The target is a sigma factor from Bacillus, possibly a single domain of it. Sigma factors direct bacterial RNA polymerase to promoters.

Target sequence: MLSLVMKILKKTKIEDIVYNIQNNGGDKDAFIVQYQPFIRKSISSVCRRYITEQDDEYSIGLFAFNEAIEQYSYKKGKSFLAFADLLIKRDVIDYIRKESKHNLVFLKE

The binder is a nanobody, starting from this sequence: DVQLQASGGGSVQAGGSLRLSCVASQNISDNQVYGWYRQVPGSQRERVALIIARITEYAGSVEGRFTISRDNAKNSIYLQMNNLKPEDSAVYYCRAYRGRFYWGQGTQVTVSS

Here is the predicted structure of the unmutated complex.
């Protein structure tokens, strides 16, 4: 009985959940906890390695996902997860590029 | 751009408590990632605790004993350390992420048997 109710509730669109977080006092913390596997997967696809909470990229991914919740516009037609994935990957790639630039500067010295 | 100043370290006997403070030079907010890290000489820094909004995560070695918190009105992040053990002795650092990583200066924690 409870399992059937949970299955019916799984049809709730993620974009409606994000809208409620933005506008109607929805629980952002519970939402982020639920999607931590997604966040780690997005980071790992760029880094091509397992990501733990000790990695800088994990902090970057959490920040980017939180920004995606705050910035998401349901009027643009893009799914929330596609938008969040884009922001996470962008920020992780930018971090990697900054690290490579620092290493090149030191090598020329 | 964010300057972080950690304080509250000191010497304590095993089983004791300490509270570390980290004051930020700019207003802090729920959407920034803050953490406490520690380092013993010859080892890499390890993350002890992390906070974003009300979400907290802890290293397994400190879970149940340490609590990270944030007070936006005081621009401060705290680490309450209870039931301290000698293996908790380290230099403790706070760190912020908001598009870049910003490190605080360290504060020494020494736990004697």
């Amino acid at each position: 009985m409870l399992s059937l109710v949970m299955k019916i509730l799984k049809k709730t669109k993620i974009e409606d959940i994000v809208y409620n977080i933005q506008n109607n006092g929805g629980d952002k913390d519970a939402f982020i906890v639920q999607y931590q596997p997604f966040i780690r997967k997005s980071i790992s696809s760029v880094c091509r390695r397992y990501i733990t909470e000790q990695d800088d990229e994990y902090s970057i991914g959490l920040f980017a996902f939180n920004e995606a919740i705050e910035q998401y516009s349901y009027k643009k037609g893009k799914s929330f997860l596609a938008f969040a994935d884009l922001l996470i990957k962008r920020d992780v790639i930018d971090y990697i590029r900054k690290e490579s630039k620092h290493n090149l500067v030191f090598l020329k010295e | 751009d964010v300057q972080l100043q950690a304080s509250g370290g000191g010497s304590v006997q095993a089983g004791g408590s300490l509270r570390l403070s980290c004051v930020a030079s700019q207003n802090i907010s729920d959407n920034q990632v803050y953490g406490w890290y520690r380092q013993v000489p010859g080892s890499q820094r390890e993350r002890v605790a992390l906070i974003i909004a009300r979400i907290t995560e802890y290293a397994g070695s400190v879970e149940g004993r340490f609590t990270i918190s944030r007070d936006n009105a005081k621009n401060s992040i705290y680490l309450q350390m209870n039931n301290l053990k000698p293996e908790d002795s380290a230099v403790y650092y706070c760190r912020a992420y908001r598009g870049r990583f910003y490190w605080g200066q360290g504060t020494q924690v020494t736990v004697s048997s």

The site is mostly helical, spanning the target's Asp27 to Gln36 and Glu53 to Glu70, along with Tyr95 and Lys98. Numbering runs sequentially along each chain, without an antibody scheme. Every structure and binding outcome here is computed, not measured.

## Candidate 1

Q: Binder Ile55, in CDR2, packs against the target's Asp29, Ile32 and Val33. What does Ile55Leu do?

A: It is predicted to strengthen binding greatly and becomes the working design. Leucine keeps those contacts and adds a backbone hydrogen bond to Asp29. Moving the side chain's branch outward may let the loop settle better.

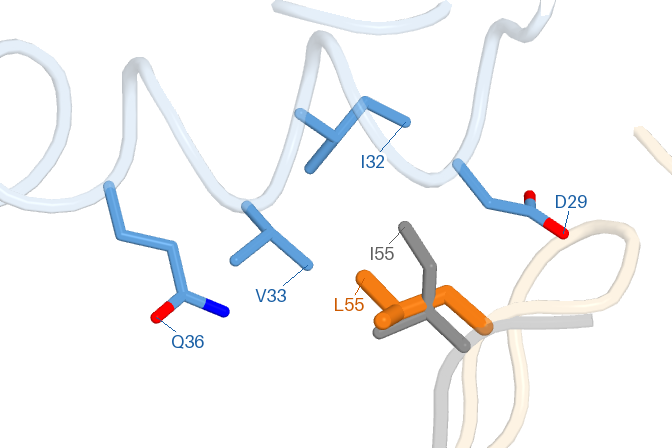
Ile55Leu beside target Asp29, Ile32, Val33 and Gln36, with the old side chain gray, the new one orange and target residues blue. Throughout, dashed lines are the polar contacts of just the one model drawn; only those that persist from model to model count as bonds in the text.

## Candidate 2

Q: Binder Phe101, in CDR3, rests on target Asp56, Ser59, Ile60 and Tyr95. How does Phe101Tyr fare?

A: It scores below the working design and is dropped. Tyrosine keeps the packing and hydrogen-bonds to the Asp56 backbone, but binder Arg95 loses its bond to Ser59. The hydroxyl may cost more to bury than it returns.

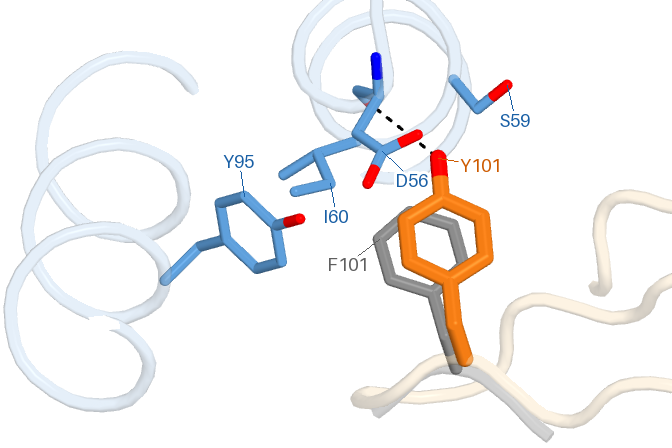
Phe101Tyr with target Asp56, Ser59, Ile60 and Tyr95.

## Candidate 3

Q: Binder Ala53 grazes target Lys28 and Asp29, while Arg98 in CDR3 grazes Phe63. What comes of Ala53Gly/Arg98Asp?

A: The pair is predicted to bind more tightly, and both mutations are carried forward. Gly53 has no steady contact and Asp98 only brushes Phe63, so contacts do not explain the gain, and neither mutation can be credited alone.

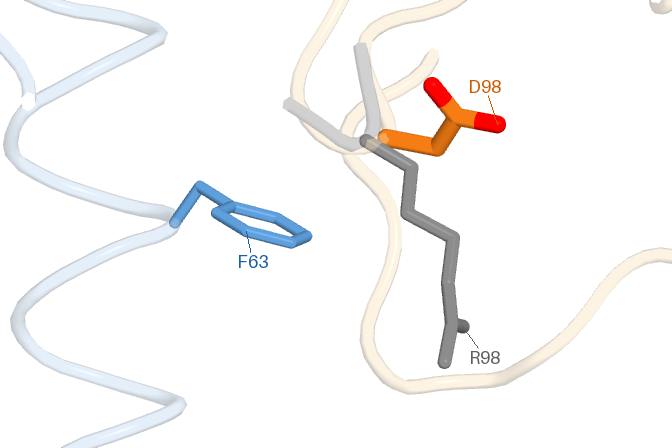
Arg98Asp near target Phe63.

## Candidate 4

Q: Binder Tyr97 packs on target Ile60 and Phe63, and Asp98 skims Phe63. What about Tyr97Ile/Asp98Asn?

A: This candidate is far less likely to bind, by the model, and is discarded. It cannot be placed on the target with confidence. Losing the aromatic ring at 97 is a plausible cause, though Asn98 may contribute.

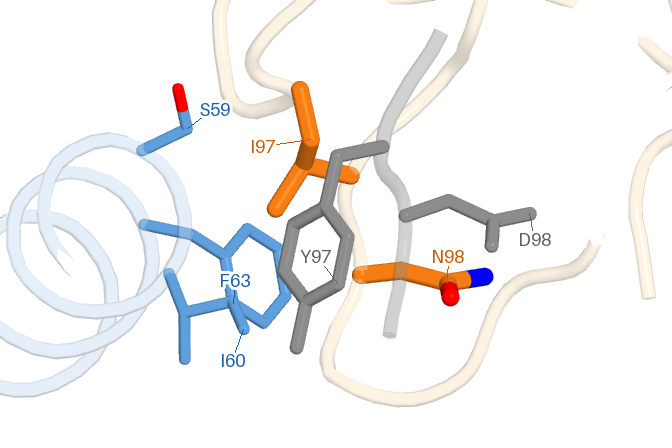
Tyr97Ile/Asp98Asn with target Ser59, Ile60 and Phe63.

## Candidate 5

Q: Binder Gln32, in CDR1, lightly touches target Phe63, and Arg54 forms a salt bridge with Asp29. Does Gln32Gly/Arg54Asn matter?

A: It scores about level with the working design, which stays. Gly32 remains marginal, and Asn54 only brushes Asp29. The salt bridge may be dispensable, or offset by new packing of binder Val33 on Ser59 and Leu50 on target Tyr58.

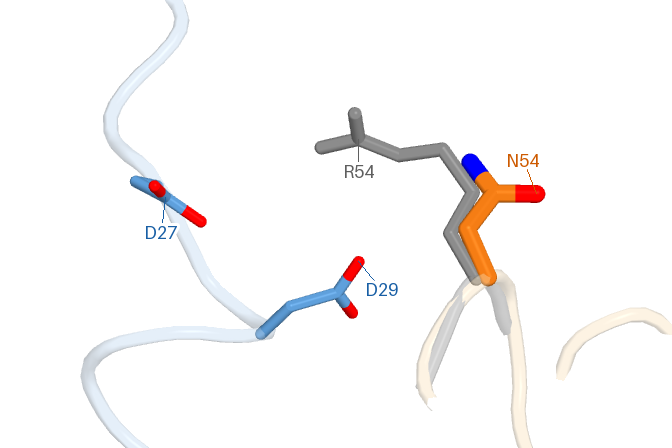
Arg54Asn near target Asp27 and Asp29.

## Candidate 6

Q: In CDR2, Leu50 packs on target Leu62, and Leu55 on target Asp29, Ile32 and Val33. What follows from Leu50Tyr/Leu55His?

A: The pair is computed to be strongly unfavorable and is not kept. Tyr50 leaves Leu62 for target Glu53 and Tyr58, while His55 hydrogen-bonds to Asp29 but loses target Val33. The polar bond probably cannot repay the lost hydrophobic fit.

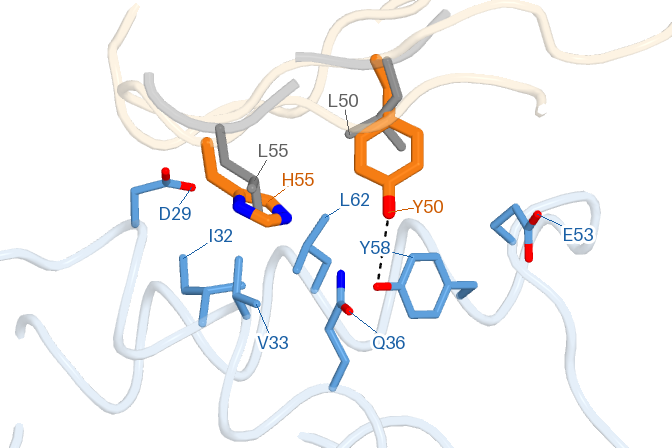
Leu50Tyr/Leu55His with target Asp29, Ile32, Val33, Gln36, Glu53, Tyr58 and Leu62.

## Candidate 7

Q: Binder Arg54 pairs with target Asp29, and Tyr97 lies against Ile60 and Phe63. What is the effect of Arg54Phe/Tyr97Phe?

A: It is predicted to weaken binding and is set aside. Phe97 preserves the packing, whereas Phe54 hardly reaches Asp29. A hydrophobic ring beside an acidic residue may be the problem, but this pair cannot establish that.

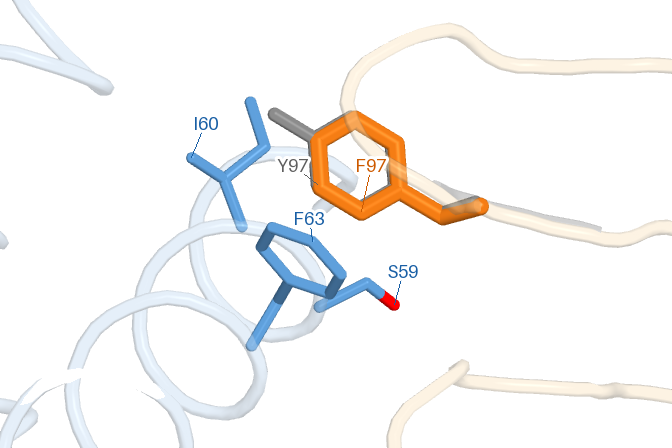
Tyr97Phe with target Ser59, Ile60 and Phe63.

## Candidate 8

Q: Binder Arg95 makes a salt bridge to target Asp56, and Phe101 packs on target Asp56, Ser59, Ile60 and Tyr95. How does Arg95Tyr/Phe101Arg compare?

A: It scores far below the working design and is rejected. The binder's new Tyr95 hydrogen-bonds to Ser59, and Arg101 bridges to Asp56 and Glu99 but leaves Ser59 and Ile60. Framework Arg47 also loses target Glu53 and Gln54. Charge and ring apparently cannot trade places without disturbing the fit.

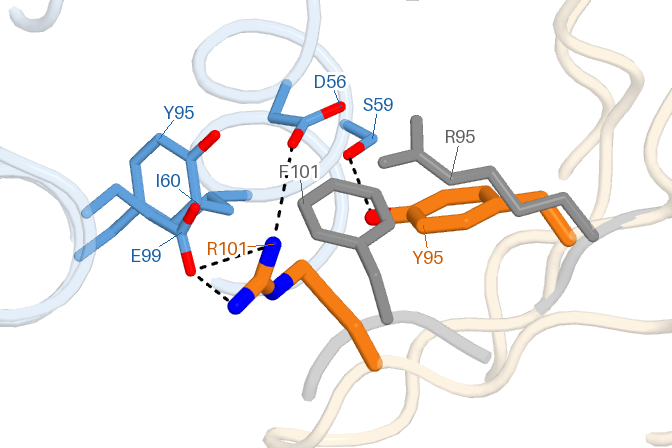
Arg95Tyr/Phe101Arg with target Asp56, Ser59, Ile60, Tyr95 and Glu99.

## Candidate 9

Q: Binder Arg100 has no steady contact, while Phe101 sits among target Asp56, Ser59, Ile60 and Tyr95. What happens with Arg100Gln/Phe101Leu?

A: Predicted binding is weaker, so the working design stands. Gln100 grazes target Lys98, and Leu101 keeps only a light touch on target Tyr95. Leucine seems too small to cover the ring's surface.

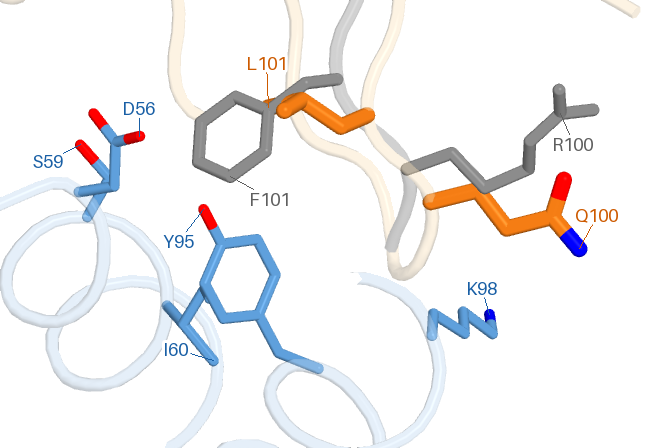
Arg100Gln/Phe101Leu with target Asp56, Ser59, Ile60, Tyr95 and Lys98.

## Candidate 10

Q: Binder Leu55 meets target Asp29, Ile32 and Val33, and Phe101 covers the patch around Ile60. What does Leu55Asp/Phe101Leu bring?

A: The model makes it much less likely to bind, and it is dropped. No reliable pose emerges. Leu101 appears in candidate 9 with a smaller penalty, which points toward Asp55, a negative charge facing Asp29 and nonpolar side chains.

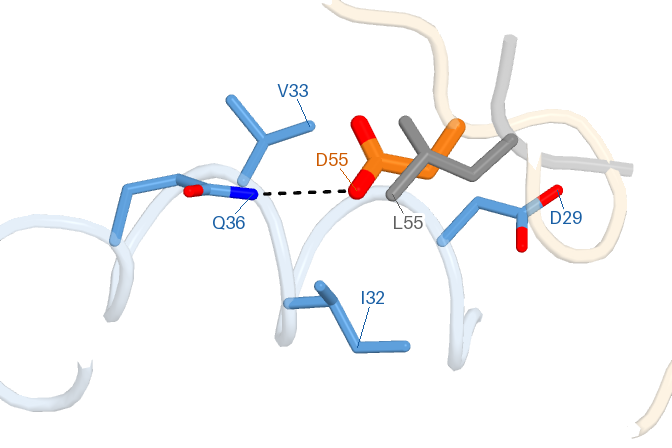
Leu55Asp with target Asp29, Ile32, Val33 and Gln36.

## Candidate 11

Q: Binder Leu55 lies against target Asp29, Ile32 and Val33, and Asp98 just reaches Phe63. How about Leu55Arg/Asp98Pro?

A: This is predicted to weaken binding sharply and is not adopted. Arg55 only skims its neighbors, and although Pro98 packs on Phe63, binder Phe101 slips off Asp56 and Ser59. Arginine may suit the nonpolar patch poorly, or proline may distort CDR3.

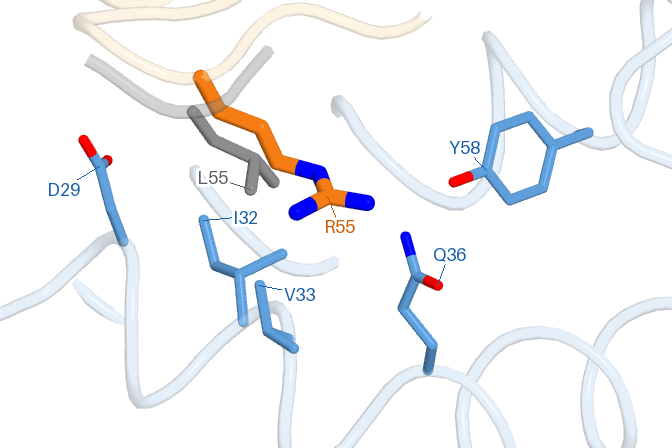
Leu55Arg with target Asp29, Ile32, Val33, Gln36 and Tyr58.

## Candidate 12

Q: Binder Gln32 brushes target Phe63, and Ile52 in CDR2 packs on Asn66. What does Gln32His/Ile52Phe change?

A: It scores above the working design and replaces it. His32 stays peripheral, while Phe52 spans target Ile32, Leu62 and Asn66. Binder Asn31 gains a hydrogen bond to Glu70, though Leu55 gives up packing on Asp29 and Ile32. The larger ring plausibly fills space between helices, but its effect is not isolated.

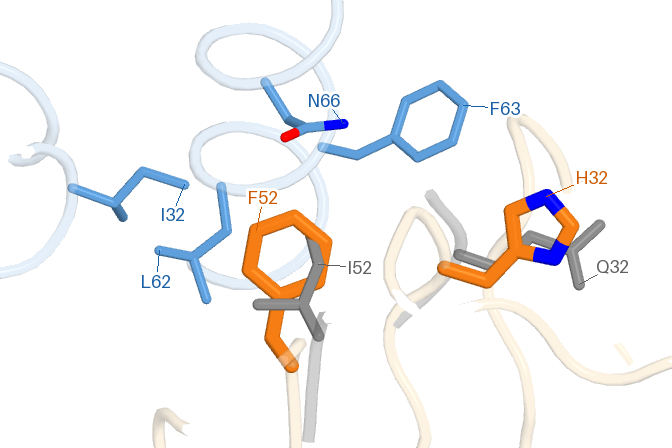
Gln32His/Ile52Phe with target Ile32, Leu62, Phe63 and Asn66.

## Candidate 13

Q: Binder Arg54 now forms salt bridges with target Asp27 and Asp29, and Tyr97 still meets Ile60 and Phe63. What results from Arg54Gly/Tyr97Phe?

A: Predicted binding is essentially unchanged, and the pair is not kept. Gly54 retains a backbone hydrogen bond to Asp29, and Phe97 packs as tyrosine does. Neither the salt bridges nor the hydroxyl seems essential, which makes Phe54 the likelier cause of the loss in candidate 7.

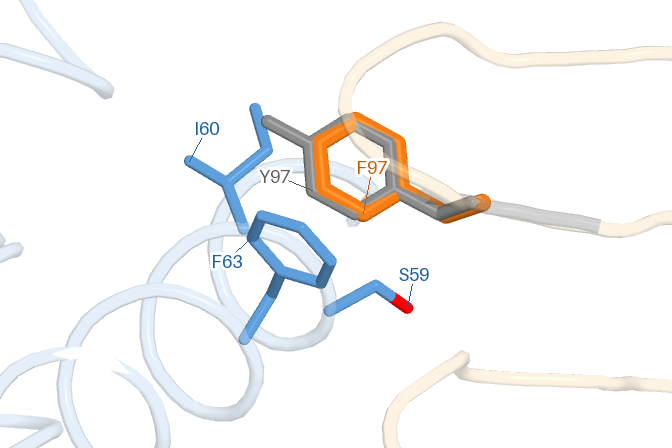
Tyr97Phe beside target Ser59, Ile60 and Phe63.

## Candidate 14

Q: Binder Leu50 packs on target Tyr58 and Leu62, and Asp98 grazes Phe63. Where does Leu50Arg/Asp98Thr land?

A: It scores about the same, leaving the working design in place. Arg50 loses Leu62 but keeps target Tyr58 and hydrogen-bonds to the Glu53 backbone, a bond that binder Arg47 loses. Thr98 remains marginal. The gains and losses appear to cancel.

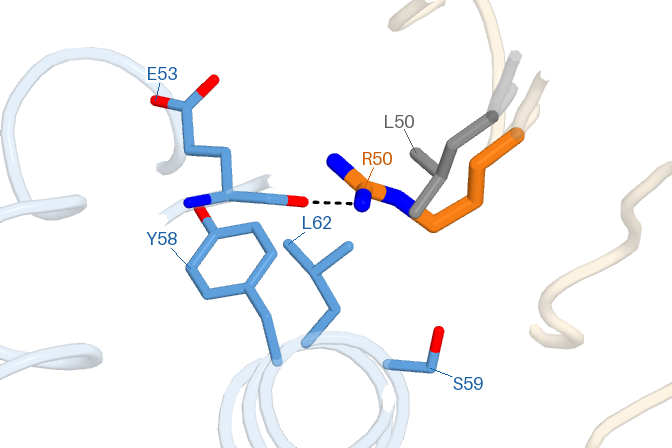
Leu50Arg with target Glu53, Tyr58, Ser59 and Leu62.

## Candidate 15

Q: The binder's own Tyr58, in CDR2, has no lasting target contact. What does Tyr58Phe do?

A: It is computed to be neutral and is not carried forward. Phe58 only brushes target Gln54, so the hydroxyl probably matters little here.

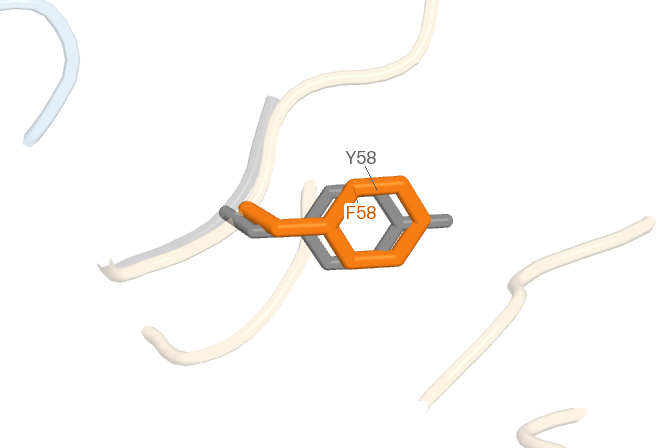
Binder Tyr58Phe, with no target residue close enough to be drawn.

## Candidate 16

Q: Binder Arg95 pairs with target Asp56, and Tyr97 packs on Ile60 and Phe63. How does Arg95Ala/Tyr97Val perform?

A: It is predicted to bind much more weakly and is discarded. Ala95 makes no steady contact, and Val97 packs on Ser59 and Ile60 but misses Phe63. Losing the salt bridge, the ring or both could account for this.

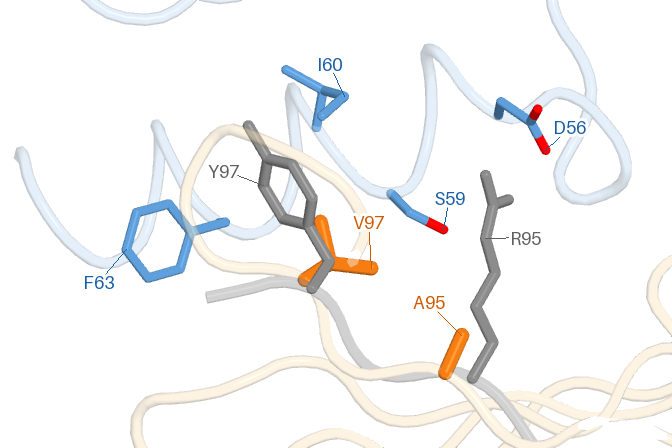
Arg95Ala/Tyr97Val with target Asp56, Ser59, Ile60 and Phe63.

## What the target wants

The best design is candidate 12, carrying Gln32His/Ile52Phe/Ala53Gly/Ile55Leu/Arg98Asp. It has a confidently modelled interface and is predicted to bind far more tightly than the start.

Final sequence: DVQLQASGGGSVQAGGSLRLSCVASQNISDNHVYGWYRQVPGSQRERVALIFGRLTEYAGSVEGRFTISRDNAKNSIYLQMNNLKPEDSAVYYCRAYDGRFYWGQGTQVTVSS

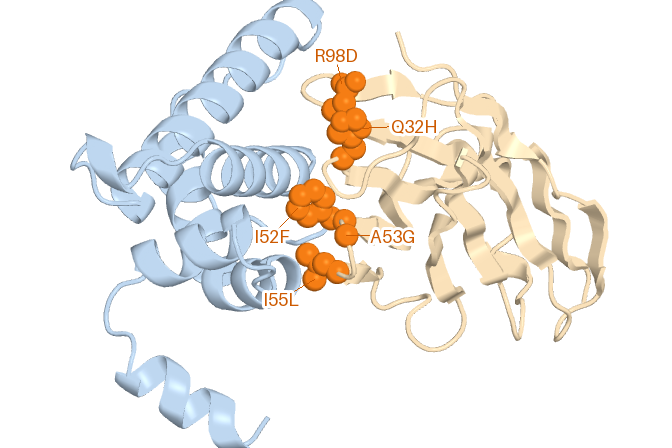
The final complex, with the target pale blue, the binder pale orange and side chains that differ from the start as orange spheres.

In CDR2, the predictions favor leucine at 55 and, with less direct evidence, phenylalanine at 52, both ending up against target Leu62. In CDR3, they favor an aromatic ring at 97 against Ile60 and Phe63, phenylalanine at 101 against Ile60 and target Tyr95, and arginine at 95 opposite Asp56. Much of this rests on paired mutations. Binder Asn31, Arg47 and Glu57 supply hydrogen bonds but are never varied.

Binder positions 32, 54, 58 and 98 appear more tolerant, and 50 accepts leucine or arginine. The predictions argue against polar or charged residues at 55, branched aliphatic residues at 97, replacing Arg95 or Phe101, and probably phenylalanine at 54. They give little support to adding a hydrogen bond or salt bridge at the expense of well-fitted hydrophobic packing.